# Mutations in an antibody Fv against a Bdellovibrio lysozyme inhibitor domain protein

The target was a C-type lysozyme inhibitor domain-containing protein from Bdellovibrio: MKILKSIVLVALSLSAVNASAYGLECTTQSHIMDFLTLDRDGGEETITVNYLSERKERFLVIKHTHEHIVAVKGQVSESNPNKVELLLDASGNGQMALYGQTADVSCTEK

The starting Fv was: VH: QVQLVQSGAEVKKPGSSVKVSCKASGGTIRNDLIHWVRQAPGQGLEWMGIIYALIDYTYYNQRFKGRVTITADESTSTAYMELSSLRSEDTAVYYCARSLFFATPEDELSVWGQGTLVTVSS VL: DIVMTQTPLSLSVTPGQPASISCRSSQSLLQERGVTELHWYLQKPGQSPQLLIYEVSNRASGVPDRFSGSGSGTDFTLKISRVEAEDVGVYYCMQDVRFPPTFGQGTKLEIK

Here is the predicted structure of the unmutated complex.
Amino acid sequence: MKILKSIVLVALSLSAVNASAYGLECTTQSHIMDFLTLDRDGGEETITVNYLSERKERFLVIKHTHEHIVAVKGQVSESNPNKVELLLDASGNGQMALYGQTADVSCTEK
Amino acid sequence: QVQLVQSGAEVKKPGSSVKVSCKASGGTIRNDLIHWVRQAPGQGLEWMGIIYALIDYTYYNQRFKGRVTITADESTSTAYMELSSLRSEDTAVYYCARSLFFATPEDELSVWGQGTLVTVSS
Amino acid sequence: DIVMTQTPLSLSVTPGQPASISCRSSQSLLQERGVTELHWYLQKPGQSPQLLIYEVSNRASGVPDRFSGSGSGTDFTLKISRVEAEDVGVYYCMQDVRFPPTFGQGTKLEIK
């Protein structure tokens, strides 16, 4: 059911027009989550959580520093519990939280 | 420590439905994955589906062709599996089992309910 | 679906002798990154399944060290170095790599 994948994406680029090519790809061990991506698409920055069933959830990024990314569904607030967070070191390794549940995560750029 | 307690055995006629409950004691099911697995007499284990109540996530084994519905009631910490259009080959012990959303090395489907026998006969 | 095939389907073993159970998947269970989600369960007579080995080779809490798991790709093995009376039951491998998770047919272990 669960896959750990290491897939890549980058936080650096300003290329809005071809934005689907930019961001992070992150993996962790989960029974139903496959991987998540950080993408910039049409001027919005989003995290998409991809499930093993091919279901997707989209979260709007409201904070993006080089170490800390917060994305939410609904109300724009870091206190919103319907969120995904990434806290990453320079190598793209760190911790994630999804709906307040935490795990180690590995992210790569593309 | 979470335990899973299932509803009692049932005898059903072909064409009817059955709804089996799975109550988590000592906790809540909101943040847990609840799997359903069945075992026909003298046969192996067959995975039926899963629910993650926090986000209303469900996934069903295609073998059941839409006959299975899995739900949860967070207020009672209870998951339910309903199997419709029952046939004699649906006679089985039905188990619920728990896993965590993020896998840890020690918690891979280690908590199972006691099983619920459903007998389908005319 | 990934088909899991166990051999043998039945074993009769003299106490103190080794036992070996094979599990083969119809597709590779290798992951590009991460661990192979291949697990072994024991169902003792009249009981619910219990986890023995997770992620190919790791013993679950409380499982004696006479149980070991190994394998990679499509071929996996559970070994019991010295079978004891409490080891009777049905052993299942299970893959949790792709939906739906699937179990092998089971291997019934009995004492001669």

Numbering runs sequentially along each chain, and binder residues are labelled VH or VL. All structures and binding outcomes here were computed, and none was measured.

The site joined target loops around His31, Ser53 and Tyr99 with neighbouring strands. From CDR-H3, VH Phe101 and Phe102 lay against a largely hydrophobic surface including target Ile32, Met33, Tyr51, Met96 and Leu98. CDR-H2 covered target Tyr51, Ser53 and Tyr99. Each round mutated the best design so far, called the parent.

Round 1. The VH I50N variant was predicted to bind less avidly than the parent. This CDR-H2 isoleucine had only grazed target Ile32, and the variant could not be placed reliably. So light a contact explained little, although the isoleucine may have supported neighbouring binder residues.

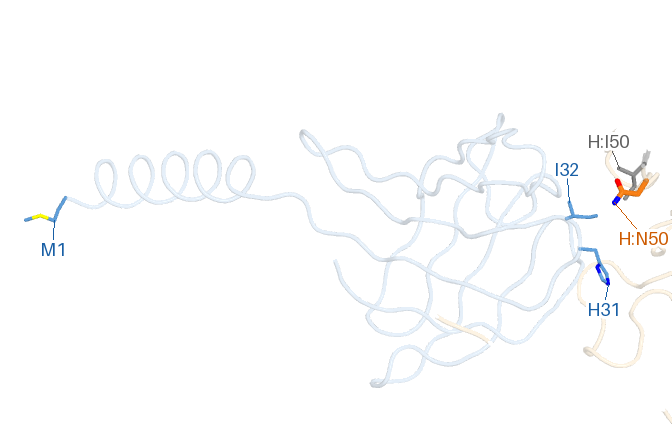
VH I50N near target His31 and Ile32, with the old side chain gray, the new one orange and target residues blue. In every panel, a dashed line is a polar contact in that particular model; the text counts only contacts that most of the models share.

Round 2. For VH L33N, the computed strength of binding shrank. The CDR-H1 leucine had rested against target His31 and Ile32. No dependable model of the new complex emerged, but a polar amide was probably a poor replacement for that nonpolar surface.

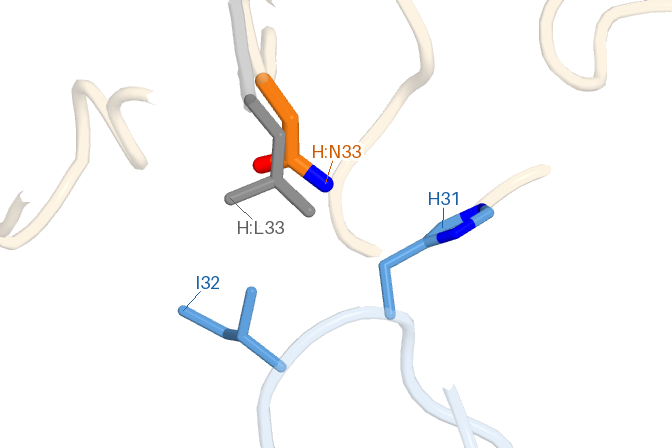
VH L33N, laid onto the parent's pose, beside target His31 and Ile32.

Round 3. Put simply, VH L33I was expected to make the binder stick less tightly. Isoleucine kept the hydrophobic character but moved the branch closer to the backbone. Its placement was uncertain, yet the loss suggested that shape also mattered beside target His31 and Ile32.

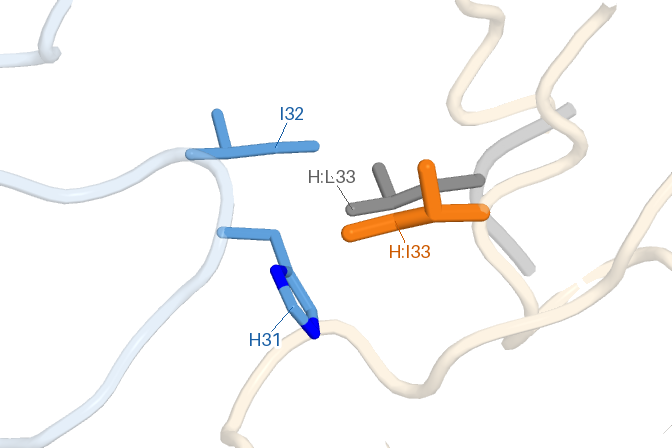
VH L33I beside target His31 and Ile32.

Round 4. Carrying VH I55V, the binder was predicted to attach less firmly. In CDR-H2, the isoleucine had lain against target Tyr51 and Tyr99 while its backbone hydrogen-bonded to Arg55. Valine, one carbon smaller, may have filled that space less well, though no trustworthy pose confirmed this.

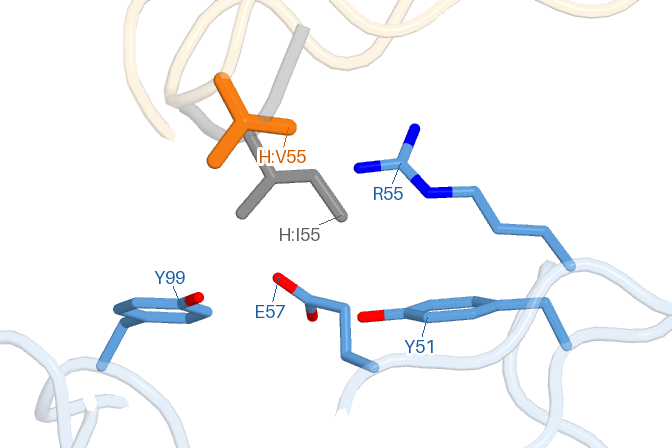
VH I55V, laid onto the parent's pose, among target Tyr51, Arg55, Glu57 and Tyr99.

Round 5. The VH S99H variant was modelled as binding less avidly than the parent, which remained the starting Fv. The small CDR-H3 serine had sat against target His31. A ring might have crowded that spot, but the variant's contacts were unresolved.

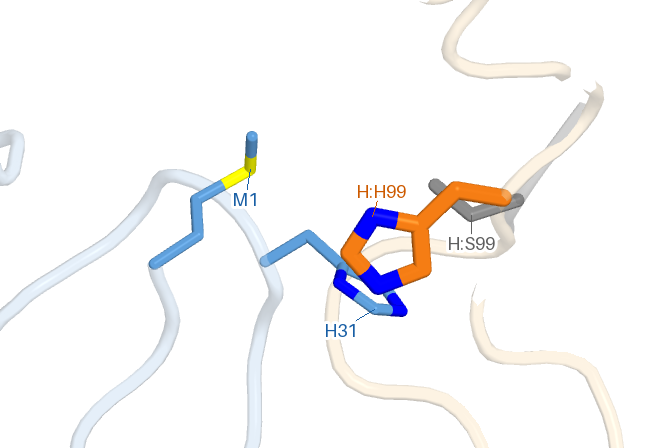
VH S99H, laid onto the parent's pose, near target His31.

Round 6. For VL E32R, the predicted strength of binding grew greatly. The CDR-L1 glutamate had made no lasting contact, whereas arginine formed a salt bridge with target Glu25 and leaned on Thr27. Reversing the charge plausibly turned repulsion from this acidic strand into attraction. Elsewhere, VH Asn31 gained a hydrogen bond to target Gln101, and VH Glu108 lost its bond to target His31. This variant became the parent.

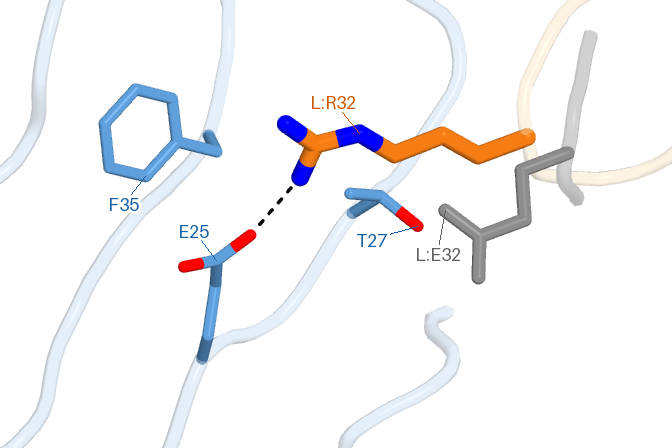
VL E32R near target Glu25, Thr27 and Phe35, with the old binder laid onto the new pose.

Round 7. Together, VH D56W and VH E108Q made the binder stick far less tightly in the prediction. The CDR-H2 aspartate's backbone had hydrogen-bonded to target Arg55, which tryptophan only brushed. The CDR-H3 glutamine gained a hydrogen bond to target His31, but VH Asn31 lost its bonds to target Tyr99 and Gln101. Neither mutation could be blamed alone.

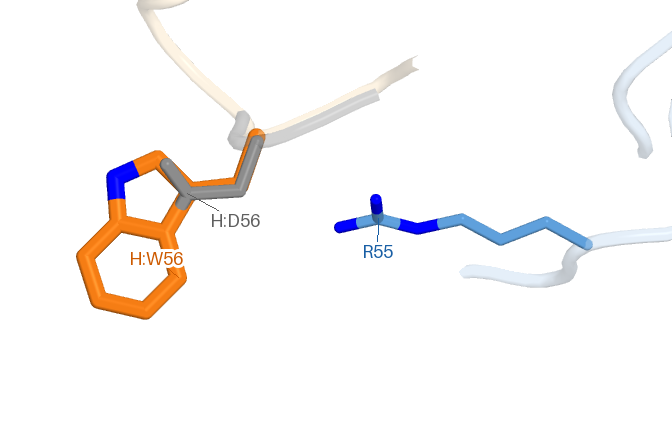
VH D56W beside target Arg55.

Round 8. Carrying VH E108G, the binder was expected to attach far less firmly. The glutamate had scarcely reached target His31, and the variant had no reliable pose, so contacts did not explain the size of the loss.

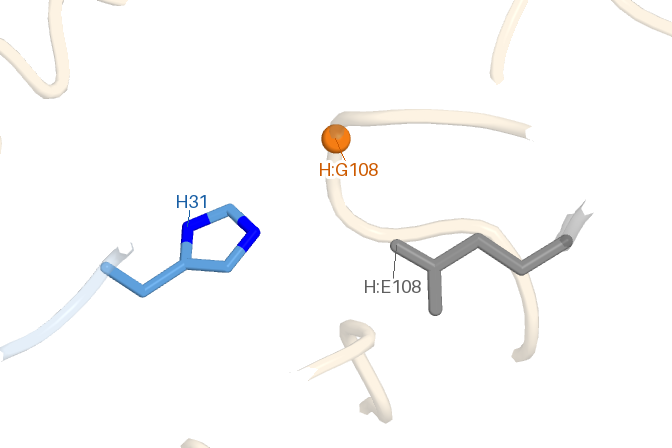
VH E108G, laid onto the parent's pose, near target His31.

Round 9. The VH F102R variant was predicted to bind far less avidly than the parent. The phenylalanine had nestled among target Thr28, Met96, Gln101, Thr102 and Ala103. Arginine could not be positioned with confidence; burying its charge on this uncharged patch was presumably costly.

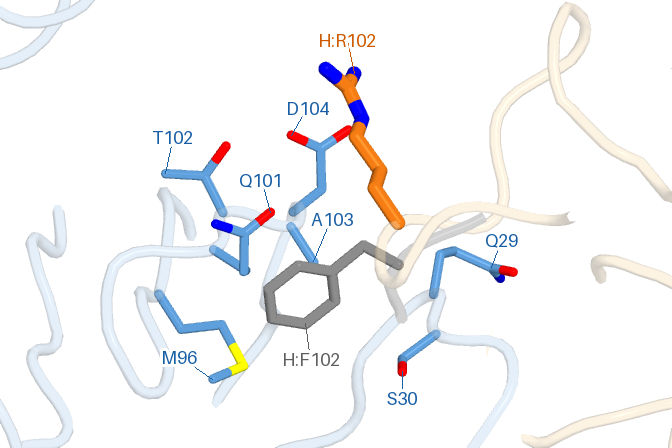
VH F102R among target Met96, Gln101, Thr102 and Ala103.

Round 10. For VL Q31N, the computed strength of binding grew. The CDR-L1 glutamine had lacked a stable partner, while asparagine hydrogen-bonded to target Gln29, perhaps because the shorter side chain held its amide at a better distance. Nearby, VL Arg32 came against target Asp34, and VL Arg33 hydrogen-bonded to the backbone of target Thr27. The mutation was carried forward.

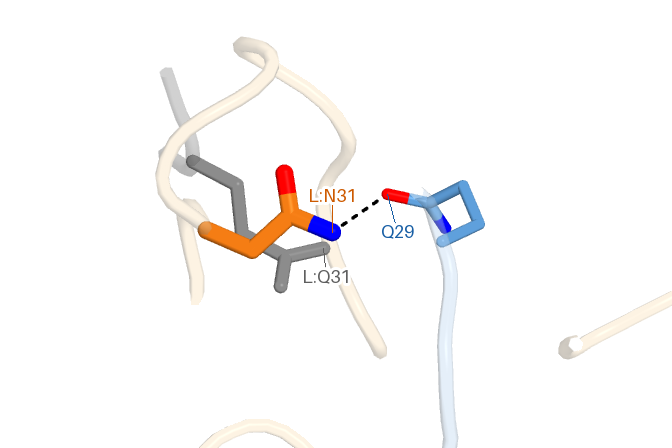
VL Q31N beside target Gln29.

Round 11. Put simply, VH F101K with VH F102L was expected to make the binder stick much less tightly. VH Phe101 had contacted target Ile32, Met33, Tyr51, Leu98 and Tyr99, while its neighbour covered Met96 and Ala103. No convincing complex was obtained. Trading these rings for a charge and a smaller side chain probably disrupted the hydrophobic centre, though the two effects were not separated.

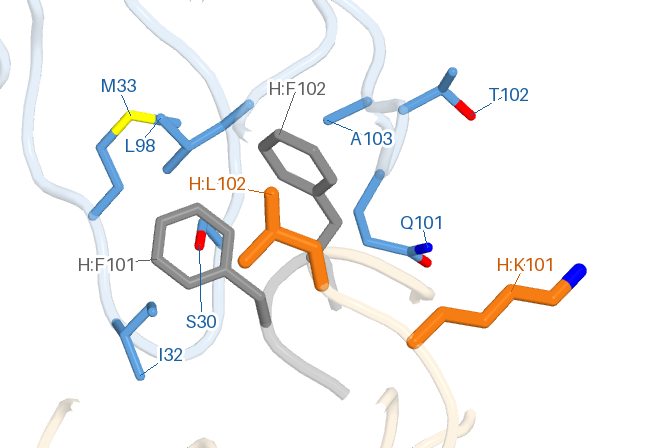
VH F101K and F102L among target Ile32, Met33, Leu98 and Ala103.

Round 12. Carrying VH E108G, now on the parent containing VL Q31N, the binder was predicted to attach about as firmly. Glycine, like glutamate, merely skimmed target His31. VH Asp107 gained a hydrogen bond to target Gln29, while VH Asn31 lost its bonds to target Tyr99 and Gln101. The contrast with round 8 suggested that this mutation's cost depended on its background. The parent was retained.

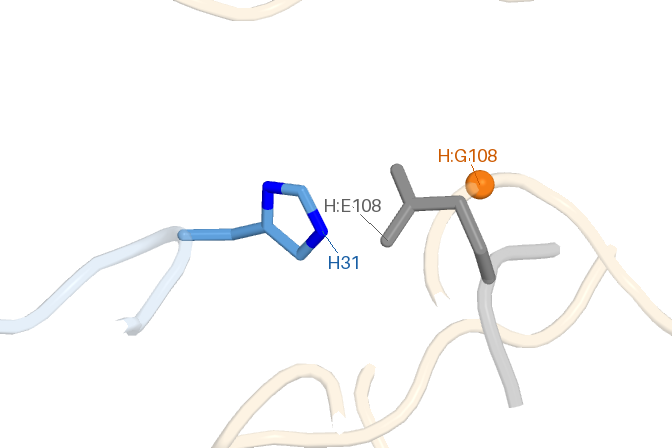
VH E108G near target His31.

Round 13. The variant with VH L100T and VL E37R was modelled as binding more avidly than the parent. The CDR-H3 leucine had lightly touched target His31 and Gln101; threonine hydrogen-bonded to His31 through its own backbone. In CDR-L1, glutamate's hydrogen bond to target Gln29 gave way to only glancing contacts from arginine, while VL Arg33 gained a bond to target Ser106. The loops may have settled more favorably, but the credit could not be divided. Both mutations entered the parent.

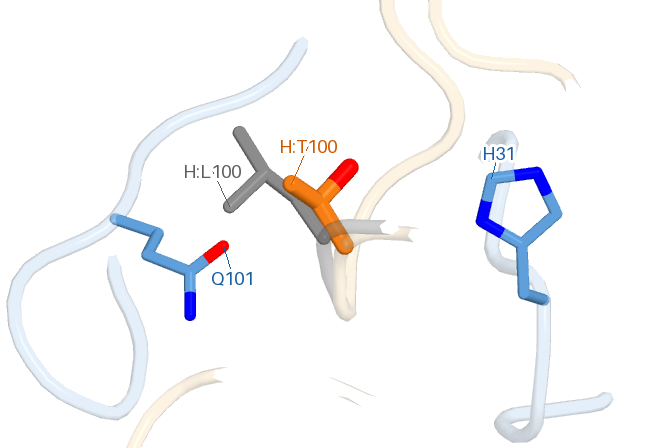
VH L100T near target His31 and Gln101.

Round 14. For VH L33Q with VL N31S, the predicted strength of binding shrank sharply. Glutamine kept leucine's contact with target Ile32 but not His31, and serine lost asparagine's hydrogen bond to target Gln29. Backbone bonds from VH Thr100 and Phe101 to target His31 also disappeared. Earlier rounds had shown both mutated positions to be sensitive, so either could have contributed.

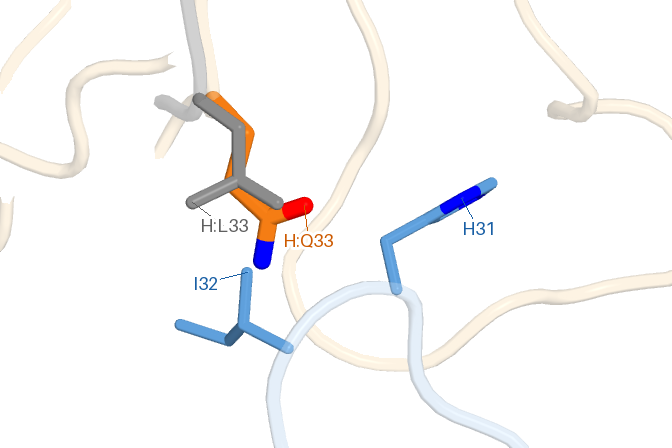
VH L33Q beside target His31 and Ile32.

Round 15. In short, VH Y59N with VH F101Y left the modelled binder sticking about as before. In CDR-H2, tyrosine's packing against target Ser53 dwindled to a faint touch from asparagine. The new CDR-H3 tyrosine preserved phenylalanine's contacts and added a hydrogen bond to target Tyr51. Both mutations may have been neutral, or their effects may have cancelled. Neither was kept.

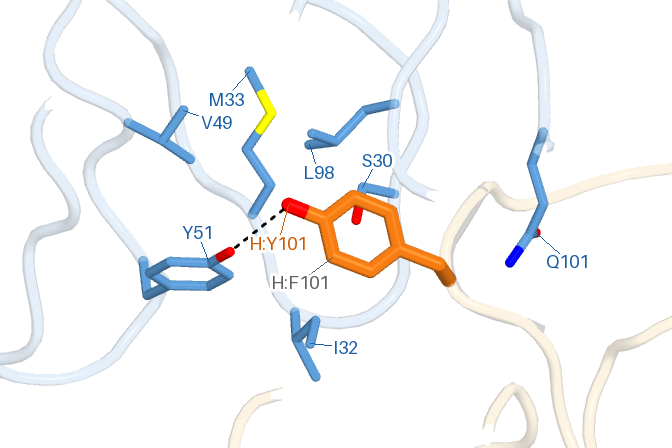
VH F101Y among target Ile32, Met33, Tyr51 and Leu98.

Round 16. Carrying VH Y57F and VH A103P, the binder was predicted to attach far less firmly. The CDR-H2 ring kept its packing but, without a hydroxyl, lost its hydrogen bond to target Ser53. In CDR-H3, proline, which has no backbone NH, lost alanine's main-chain bond with target Gln29. VH Asn31 also lost its bonds to target Tyr99 and Gln101. These losses offered a likely explanation without singling out either mutation.

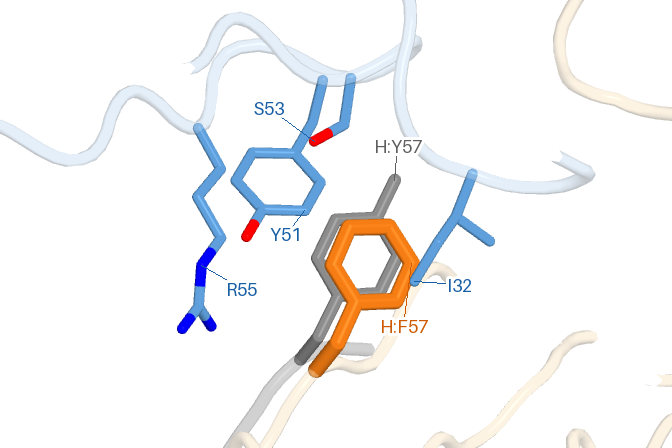
VH Y57F among target Ile32, Tyr51, Ser53 and Arg55.

The best design came from round 13 and carried VH L100T with VL Q31N, E32R and E37R. It was predicted to bind far better than the start, with a confidently modelled interface.

Its sequence was: VH: QVQLVQSGAEVKKPGSSVKVSCKASGGTIRNDLIHWVRQAPGQGLEWMGIIYALIDYTYYNQRFKGRVTITADESTSTAYMELSSLRSEDTAVYYCARSTFFATPEDELSVWGQGTLVTVSS VL: DIVMTQTPLSLSVTPGQPASISCRSSQSLLNRRGVTRLHWYLQKPGQSPQLLIYEVSNRASGVPDRFSGSGSGTDFTLKISRVEAEDVGVYYCMQDVRFPPTFGQGTKLEIK

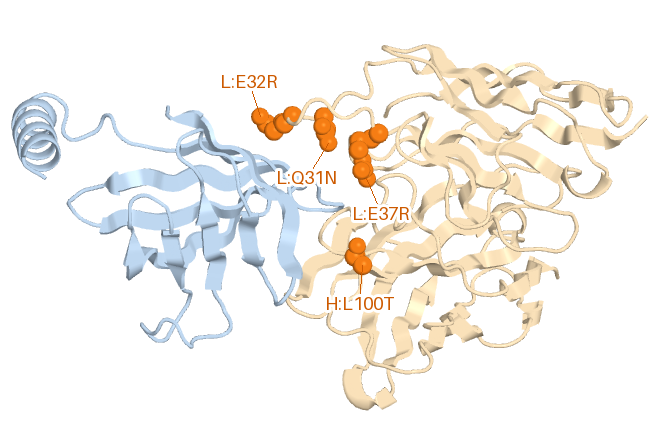
The final complex, with the target pale blue, the binder pale orange and side chains differing from the start as orange spheres.

At the centre of the site, the predictions favored aromatic side chains at VH 101 and 102, against the target's hydrophobic surface from Ile32 and Met33 to Met96 and Leu98. Around them, they favored leucine at VH 33, isoleucine at VH 50 and 55, and a small serine at VH 99. Paired mutations gave less direct support for keeping VH Asp56, Tyr57 and Ala103, and for combining VH Thr100 with VL Arg37.

In CDR-L1, the predictions favored a short amide at VL 31 for target Gln29 and arginine at VL 32 for the nearby acidic residues. That arginine paired first with target Glu25 and, in the final model, with Asp34. The changes to avoid, by these predictions, were a negative charge at VL 32, positive charges in place of the central rings, and mutations that broke CDR-H3's backbone hydrogen bonds to target Gln29 and His31.